User: How can a small protein grip a surface where oily side chains, which favor burial, lie among charged ones, which favor water? The target is the methyltransferase LaeA from Metarhizium.

Target sequence: MEPPMKFDIESDWKPMEHNWDLIHVRTLFGAGGNIPYKCALIDWTDKLLRAMDLHGRSMRVEPERTRRQLRTAGFSDIHDCSIRVGFTPWSEDRHERDVALWFGAGFSRAIKALSYGPMSLYLTMSIKDIDLLCEAVLDELRTARYKAYCRISIWTARHSS

Starting 68-residue minibinder: GPAEALLADLEELKKRIEKKKRTLARETKDRPMSDKEKKKYIALEAALNLLDRAIQYFRENREYFEKR

Predicted starting complex, target first:
Amino acid sequence: MEPPMKFDIESDWKPMEHNWDLIHVRTLFGAGGNIPYKCALIDWTDKLLRAMDLHGRSMRVEPERTRRQLRTAGFSDIHDCSIRVGFTPWSEDRHERDVALWFGAGFSRAIKALSYGPMSLYLTMSIKDIDLLCEAVLDELRTARYKAYCRISIWTARHSS
Amino acid sequence: GPAEALLADLEELKKRIEKKKRTLARETKDRPMSDKEKKKYIALEAALNLLDRAIQYFRENREYFEKR
Repeated sequence: MEPPMKFDIESDWKPMEHNWDLIHVRTLFGAGGNIPYKCALIDWTDKLLRAMDLHGRSMRVEPERTRRQLRTAGFSDIHDCSIRVGFTPWSEDRHERDVALWFGAGFSRAIKALSYGPMSLYLTMSIKDIDLLCEAVLDELRTARYKAYCRISIWTARHSS
Repeated sequence: GPAEALLADLEELKKRIEKKKRTLARETKDRPMSDKEKKKYIALEAALNLLDRAIQYFRENREYFEKR
């Protein structure tokens, strides 16, 4: 089980509409738009999700399970939403493009670190195979003619007291 | 070595994203964020969470990076 990701919300969040005690963020990696039948990003995503399933720390977004976990922990007023974050600045929305530049830079730097352990341990992939896959993803994102994105799920809730 | 260089690169990027997040928080400390500002803040947090996972996985699996 992955621990919930926590914001440092003291100085960074103002009450948006409610008194929220928890913001939980999960990232769903994937791609949308006019994606080629075979692409490295989808292959990488599938492998990472499978490796993490085998590890027992699934990265899949499971809204019903997450809601149940929050209720069991004593939270109420549980709401979820998601936002789309591009890997490159393909969006017609200027803010989406700016966000994609920052997220894409983070992903490009992080992809191998995210992959080596899970894929070698649980999929028995060699380091060379992982390198080739990650580099294929980065090449694809750099030259892509499709609109690659991930979807970030956010849960908010109130603790009773 | 190459392993330490990767970790340093991830930590540096994390610091830059944290600074951008703090700047946004400071600019909106006395008012609600707009929808665009909320999306940006959440995306910055998502990028930080991704980097935190990468750093965690790196530390847990350092031997694989050293075999490159």

Reply: It has to match the surface in shape without burying unpaired charges. Every structure and outcome here is computed, and none rests on a binding measurement.

User: Round one mutates the binder's second helix: K to S at position 39, Y to H at 41, A to H at 46 and L to I at 50. What happens?

Reply: The starting design has no reliably modelled placement, so its contacts are unknown. The set is predicted to be deleterious and is dropped. Its placement is also uncertain, leaving no structural explanation.

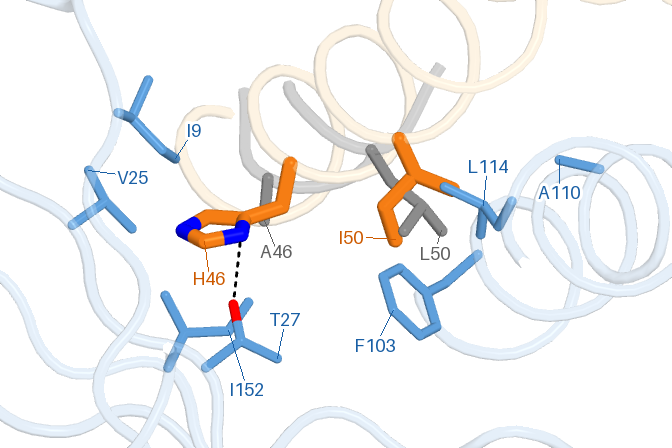
L to I at position 50 and A to H at 46 near target T27 and F103, with old side chains gray, new ones orange and target residues blue. Only one of the repeated predictions is pictured each time, with dashes for its possible hydrogen bonds; the discussion ignores those that don't recur across predictions.

User: What about just A to S at position 46?

Reply: Again the alanine's partners are unknown. Serine comes out behind the start in the prediction, with no dependable contacts to say why.

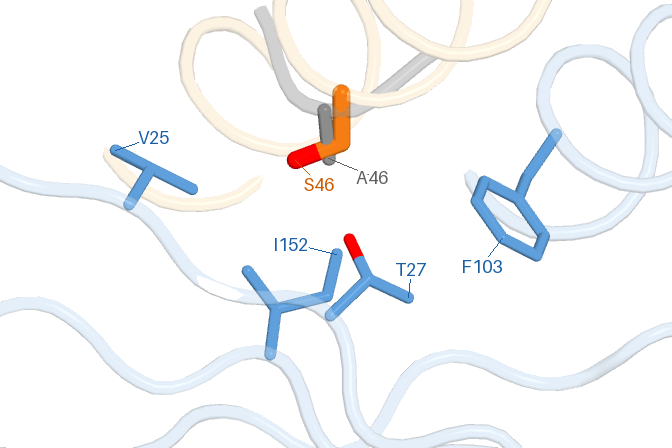
A to S at position 46, with target T27 and F103.

User: And Y to E at position 57, in the same helix?

Reply: The tyrosine cannot be placed with confidence either. Glutamate is predicted to boost binding greatly, giving the best design so far. It forms a salt bridge with target R57 and rests against target M52, so charge pairing plausibly helps settle the binder in one orientation.

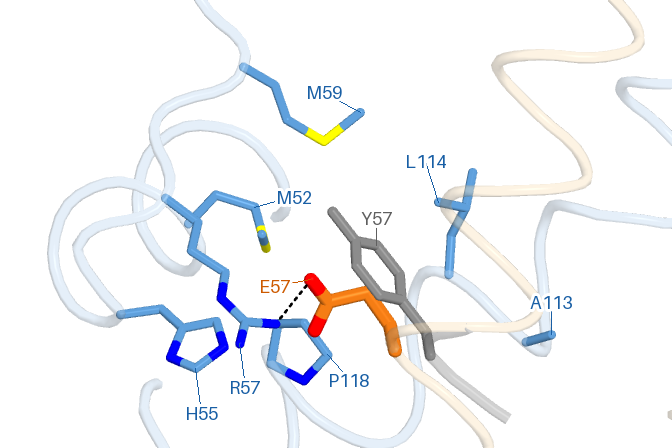
Y to E at position 57, with target M52 and R57.

User: On that design, what of M to G at position 33, K to E at 38, A to Q at 43 and F to W at 58?

Reply: Binder M33, in the loop, has no lasting partner. K38 touches target W13, A43 target V85 and V99, and F58 target A113 and Y116. The combination is predicted to bind far worse. The binder shifts and E38 loses target W13, although Q43 hydrogen-bonds to the target's R84 backbone. No single mutation can be blamed.

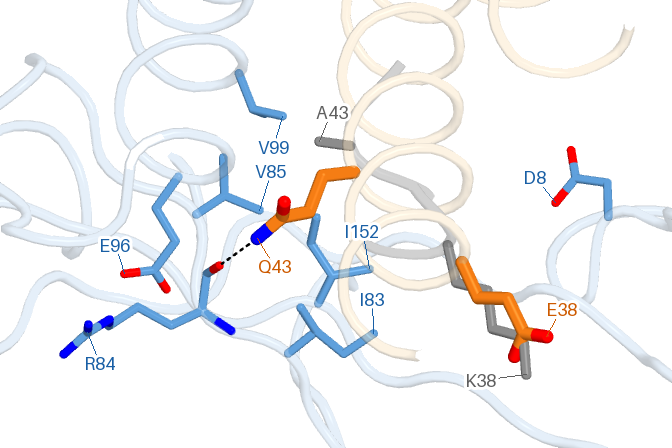
A to Q at position 43 and K to E at 38, with target R84 and V85.

User: How does N to Y at position 61 fare?

Reply: This asparagine, late in the second helix, touches target G117. Tyrosine comes out far ahead in the prediction and is kept. It reaches target Y116 and I127 as well, probably because a broad ring can cover the surface that a glycine leaves open.

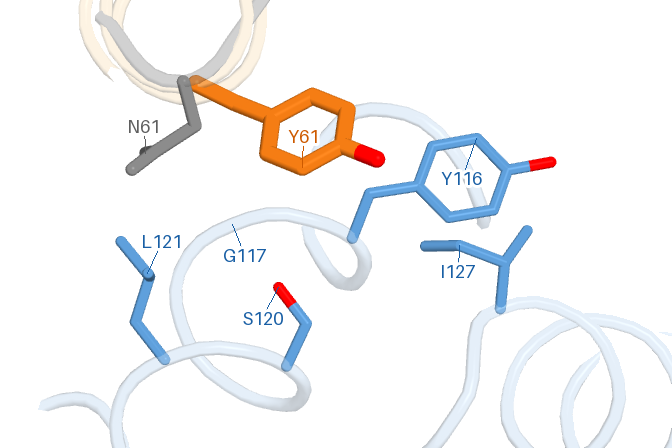
N to Y at position 61, with target Y116, G117 and I127.

User: And Y to L at position 41?

Reply: The tyrosine lies against target P15. Leucine is predicted to diminish binding relative to the best design so far. It finds no stable partner, and binder K38 loses target W13. The ring's reach and flat face may suit that proline better.

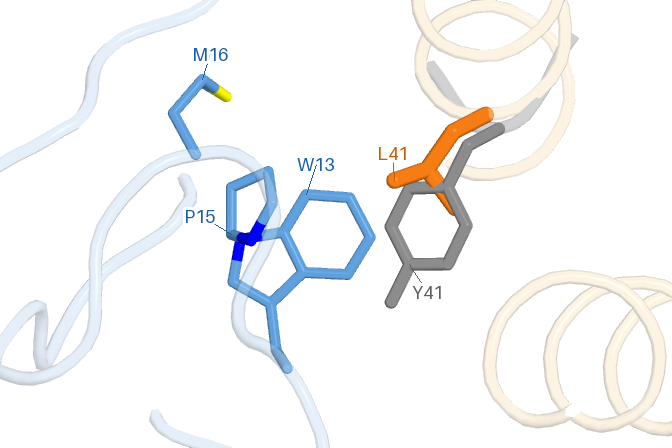
Y to L at position 41, with target W13 and P15.

User: In the first helix, what does L to V at position 10 do?

Reply: The leucine leans on target R109. Valine is predicted to be strongly deleterious. It keeps that contact, but binder K39 loses its hydrogen bond to the target's R84 backbone, and A43 leaves target V85. Valine's poorer fit in helices might explain such distant effects.

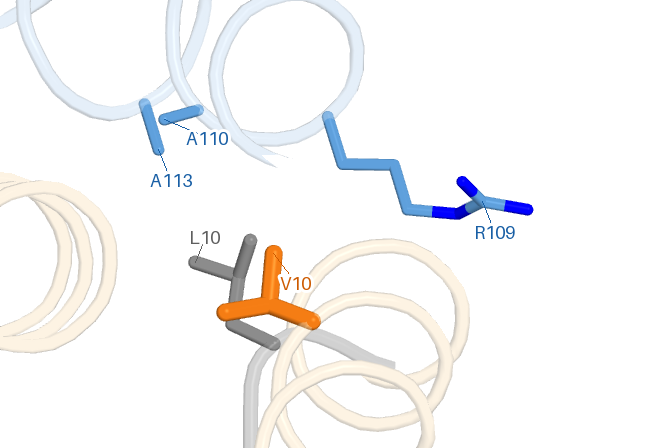
L to V at position 10, with target R109.

User: What about L to I at position 50 by itself?

Reply: The leucine nestles against target F107 and A110. Isoleucine is predicted to bind much worse. It meets target T27, F29 and F103 instead, and binder K39 again loses its hydrogen bond. Branching next to the backbone may disturb how the helix sits.

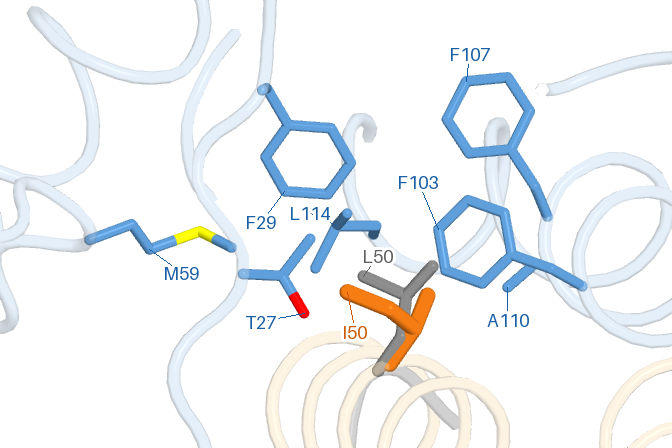
L to I at position 50, with target F29, F103 and F107.

User: The next round combines D to E at position 9, R to L at 22, A to F at 46 and E to Q at 60. What follows?

Reply: Binder D9 and E60 form salt bridges with target R109 and R57 respectively, A46 touches target F103 and I152, and R22 has no regular partner. The set falls far behind in the prediction. E9 keeps its bridge, Q60 makes a hydrogen bond instead, and F46 adds target T27 and C150 as the binder shifts. Crowding or the lost charge pair could be responsible.

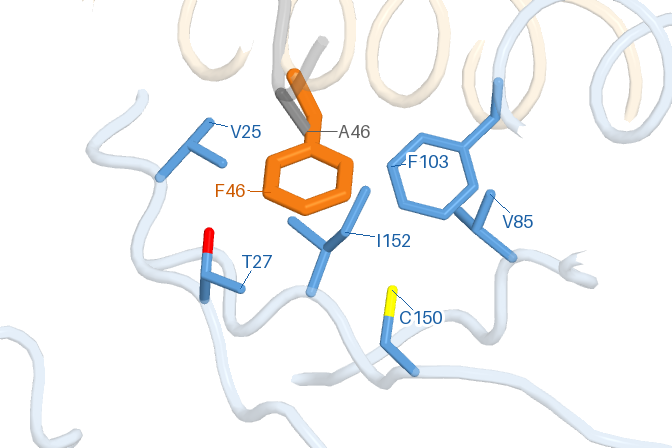
A to F at position 46, with target T27, F103 and C150.

User: And Q to R at position 56, in the second helix?

Reply: The glutamine only grazes target R57. The mutation is predicted to be neutral and is not kept. The new arginine lies against target R57, where repulsion may cancel the added contact.

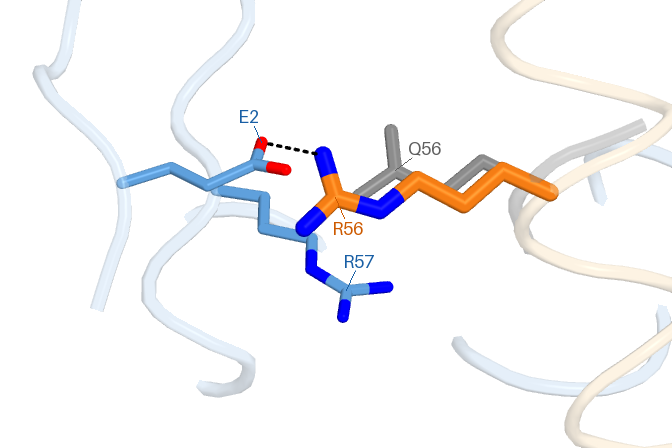
Q to R at position 56, with target R57.

User: What about E to R at position 60?

Reply: The glutamate pairs with target R57. Reversing its charge is predicted to diminish binding. Arginine hydrogen-bonds to target H55, while binder E57 loses its own bond to that histidine. The new contact seems a poor trade for a salt bridge.

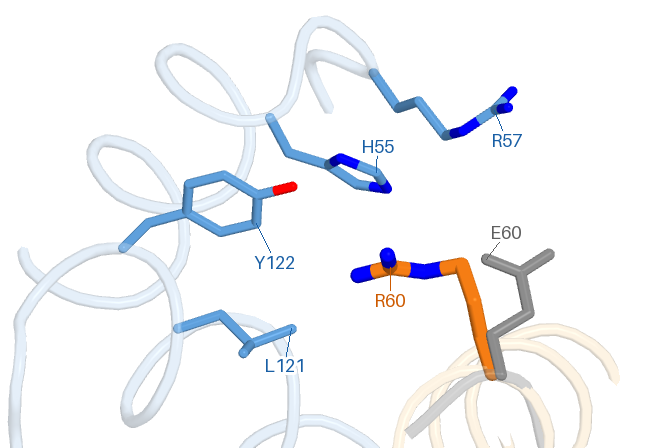
E to R at position 60, with target H55 and R57.

User: How about L to E at position 6, A to S at 46, N to Q at 49 and R to G at 53?

Reply: Binder L6 touches target A113, A46 meets target F103 and I152, and N49 brushes target V25. R53 lies along target M52, R57, M59 and L114. The set is predicted to be beneficial, and all four mutations carry forward. S46 adds a hydrogen bond to target T27, while E6, Q49 and G53 make only glancing contact. That bond may help, as may removing a positive charge near target R57, but neither is isolated here, and serine alone was unfavorable in the starting design.

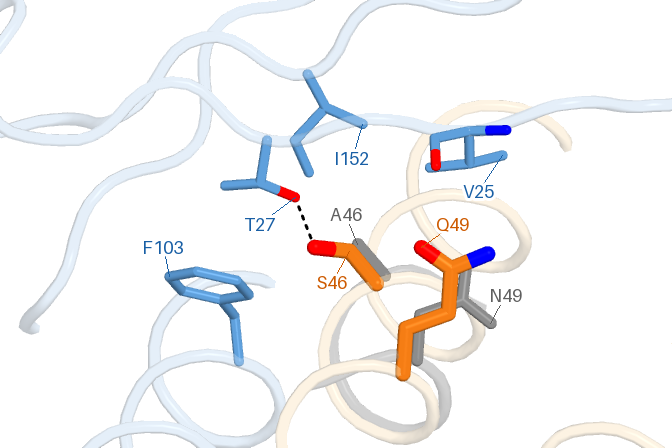
A to S at position 46 and N to Q at 49, with target V25 and T27.

User: What does L to M at position 50 do?

Reply: The leucine now sits among target F29, F103 and F107. Predicted binding is essentially unchanged, so leucine stays. Methionine touches the same rings, suggesting that a flexible, oily chain of similar size can substitute.

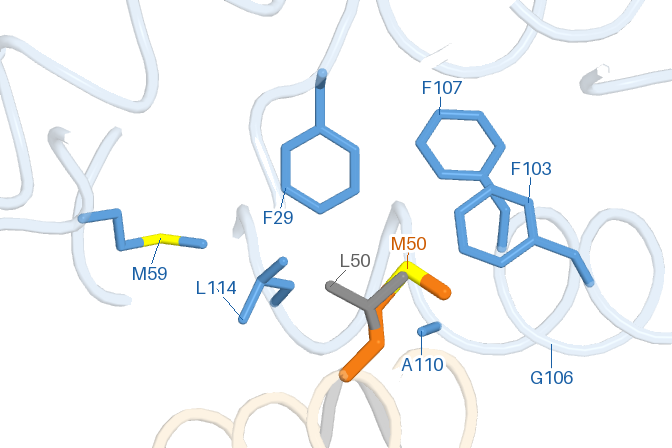
L to M at position 50, with target F29, F103 and F107.

User: And P to A at position 32, M to A at 33, D to F at 35 and L to Y at 44?

Reply: In the binder's loop, P32 skims target K14 and M33 now touches target W13, while L44 in the second helix meets target W102. This variant is predicted to bind worse. F35 gains target I9 and E10, and Y44 keeps target W102, but A33 and Y41 lack contact with target W13. Uncovering that tryptophan may outweigh the gains.

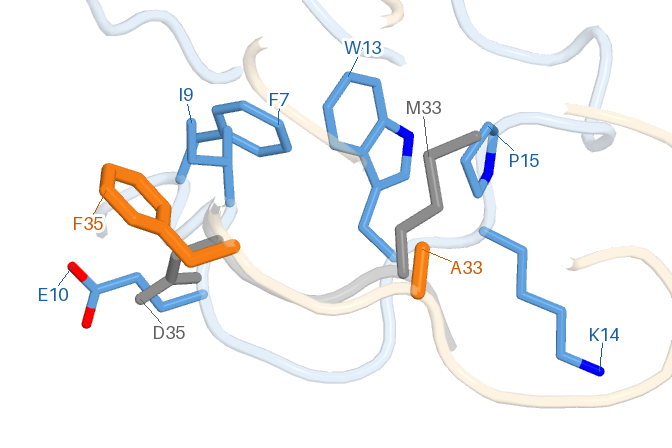
M to A at position 33 and D to F at 35, with target I9, E10 and W13.

User: What of P to G at position 32 alone?

Reply: The proline has just that light contact with target K14. Glycine comes out level in the prediction and is not adopted. It scarcely reaches target E17, so this position probably contributes little.

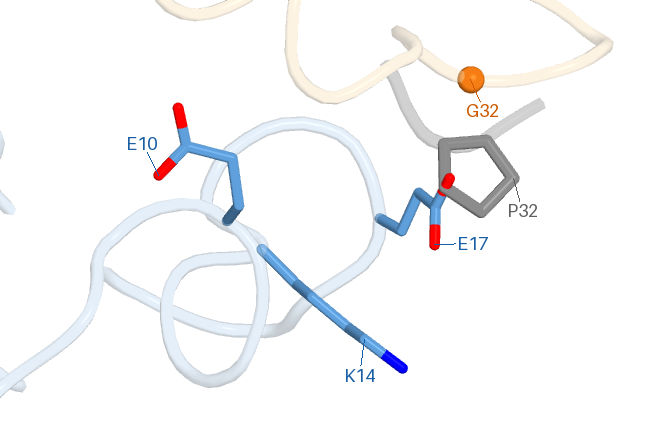
P to G at position 32, with target K14 and E17.

User: And G to D at position 53?

Reply: The glycine hardly meets target L114. Aspartate is predicted to be neutral, so glycine remains. It only brushes target M59 and L114, perhaps leaving its charge in water.

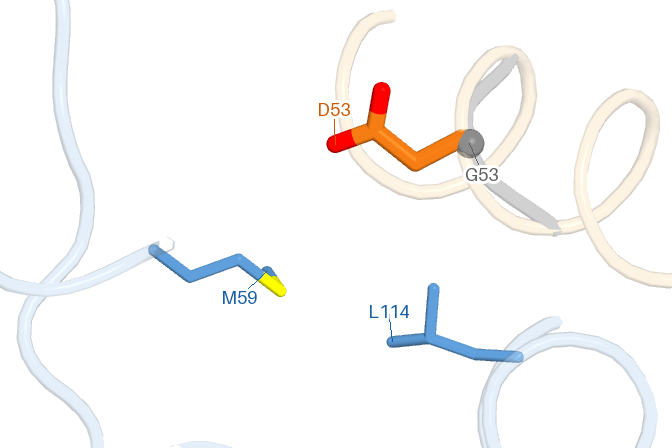
G to D at position 53, with target M59 and L114.

User: How does K to T at position 39 fare?

Reply: The lysine touches target I83, bonds to the target's R84 backbone and forms a salt bridge with target E96. Threonine is predicted to bind about as well and is not retained. Only the contact with target I83 survives, so those polar links may barely repay the cost of shedding water.

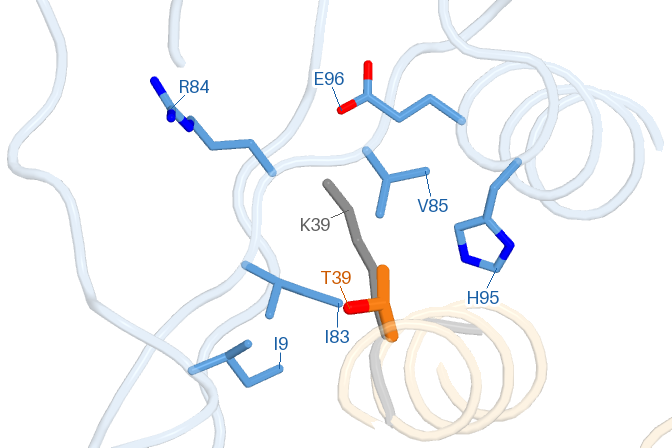
K to T at position 39, with target I83, R84 and E96.

User: What about K to R at position 38, I to K at 42, F to L at 58 and Y to R at 61?

Reply: Binder K38 and I42 both touch target W13, and I42 also meets target I83, I152 and I154. F58 and Y61 cover the patch around target Y116. The set is predicted to diminish binding sharply, and the binder can no longer be placed reliably. A charge among isoleucines and the loss of both rings are plausible causes that this round cannot separate.

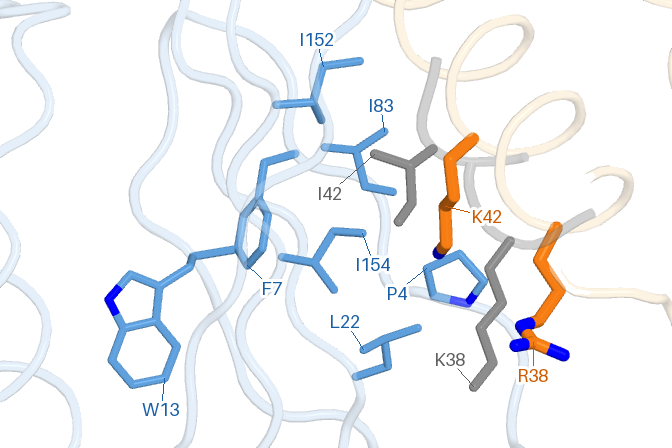
I to K at position 42 and K to R at 38, with target W13, I83 and I152.

User: And M to W at position 33, A to V at 43, S to R at 46 and L to V at 50?

Reply: Binder M33 touches target W13, A43 target V85, S46 target T27, and L50 the target's phenylalanine cluster. The variant comes out behind in the prediction. V43 adds target V99 and F103, and R46 still bonds to target T27, but W33 has no consistent partner and V50 loses the cluster. Valine may be too short there, though the other mutations could share the blame.

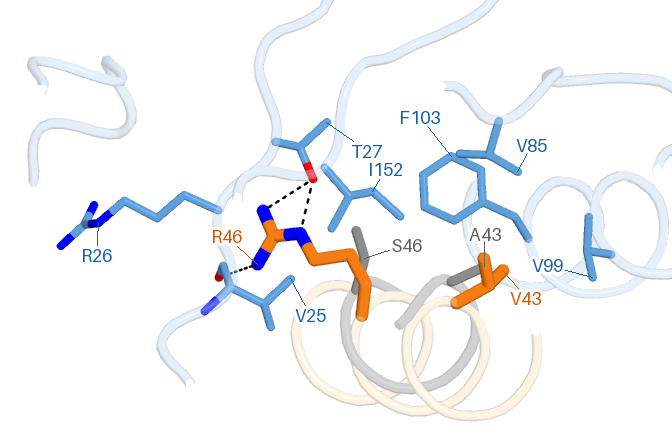
S to R at position 46 and A to V at 43, with target T27, V85 and F103.

User: Which design is best overall?

Reply: The one from round twelve, which is predicted to bind far better than the start and has a confidently modelled interface. It carries E6, S46, Q49, G53, E57 and Y61.

Its sequence: GPAEAELADLEELKKRIEKKKRTLARETKDRPMSDKEKKKYIALESALQLLDGAIQEFREYREYFEKR

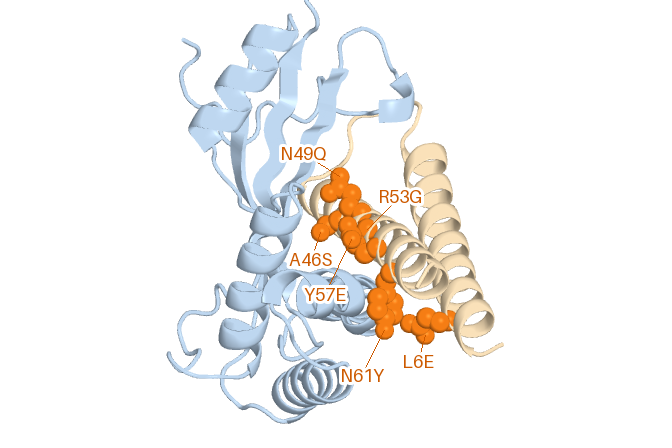
The whole final complex, with the target pale blue, the binder pale orange and side chains that differ from the start as orange spheres.

User: So what does this target want from a binder?

Reply: The predictions favor an interface carried mainly by the binder's second helix. Single mutations support glutamates at positions 57 and 60 facing target R57, tyrosine at 61 over target G117, tyrosine at 41 against target P15, and leucine or methionine at 50 among the target's phenylalanines. In the first helix, leucine at 10 is preferred beside target R109.

Less directly, combined mutations and modelled contacts point to oily side chains at binder positions 33 and 42 around target W13, a small residue at 46 and phenylalanine at 58. Positions 32, 39, 53 and 56 tolerate the single substitutions tried. The predictions argue against branching next to the backbone at 10 or 50, a positive charge at 60 and, more tentatively, bulk at 46 or a charge at 42.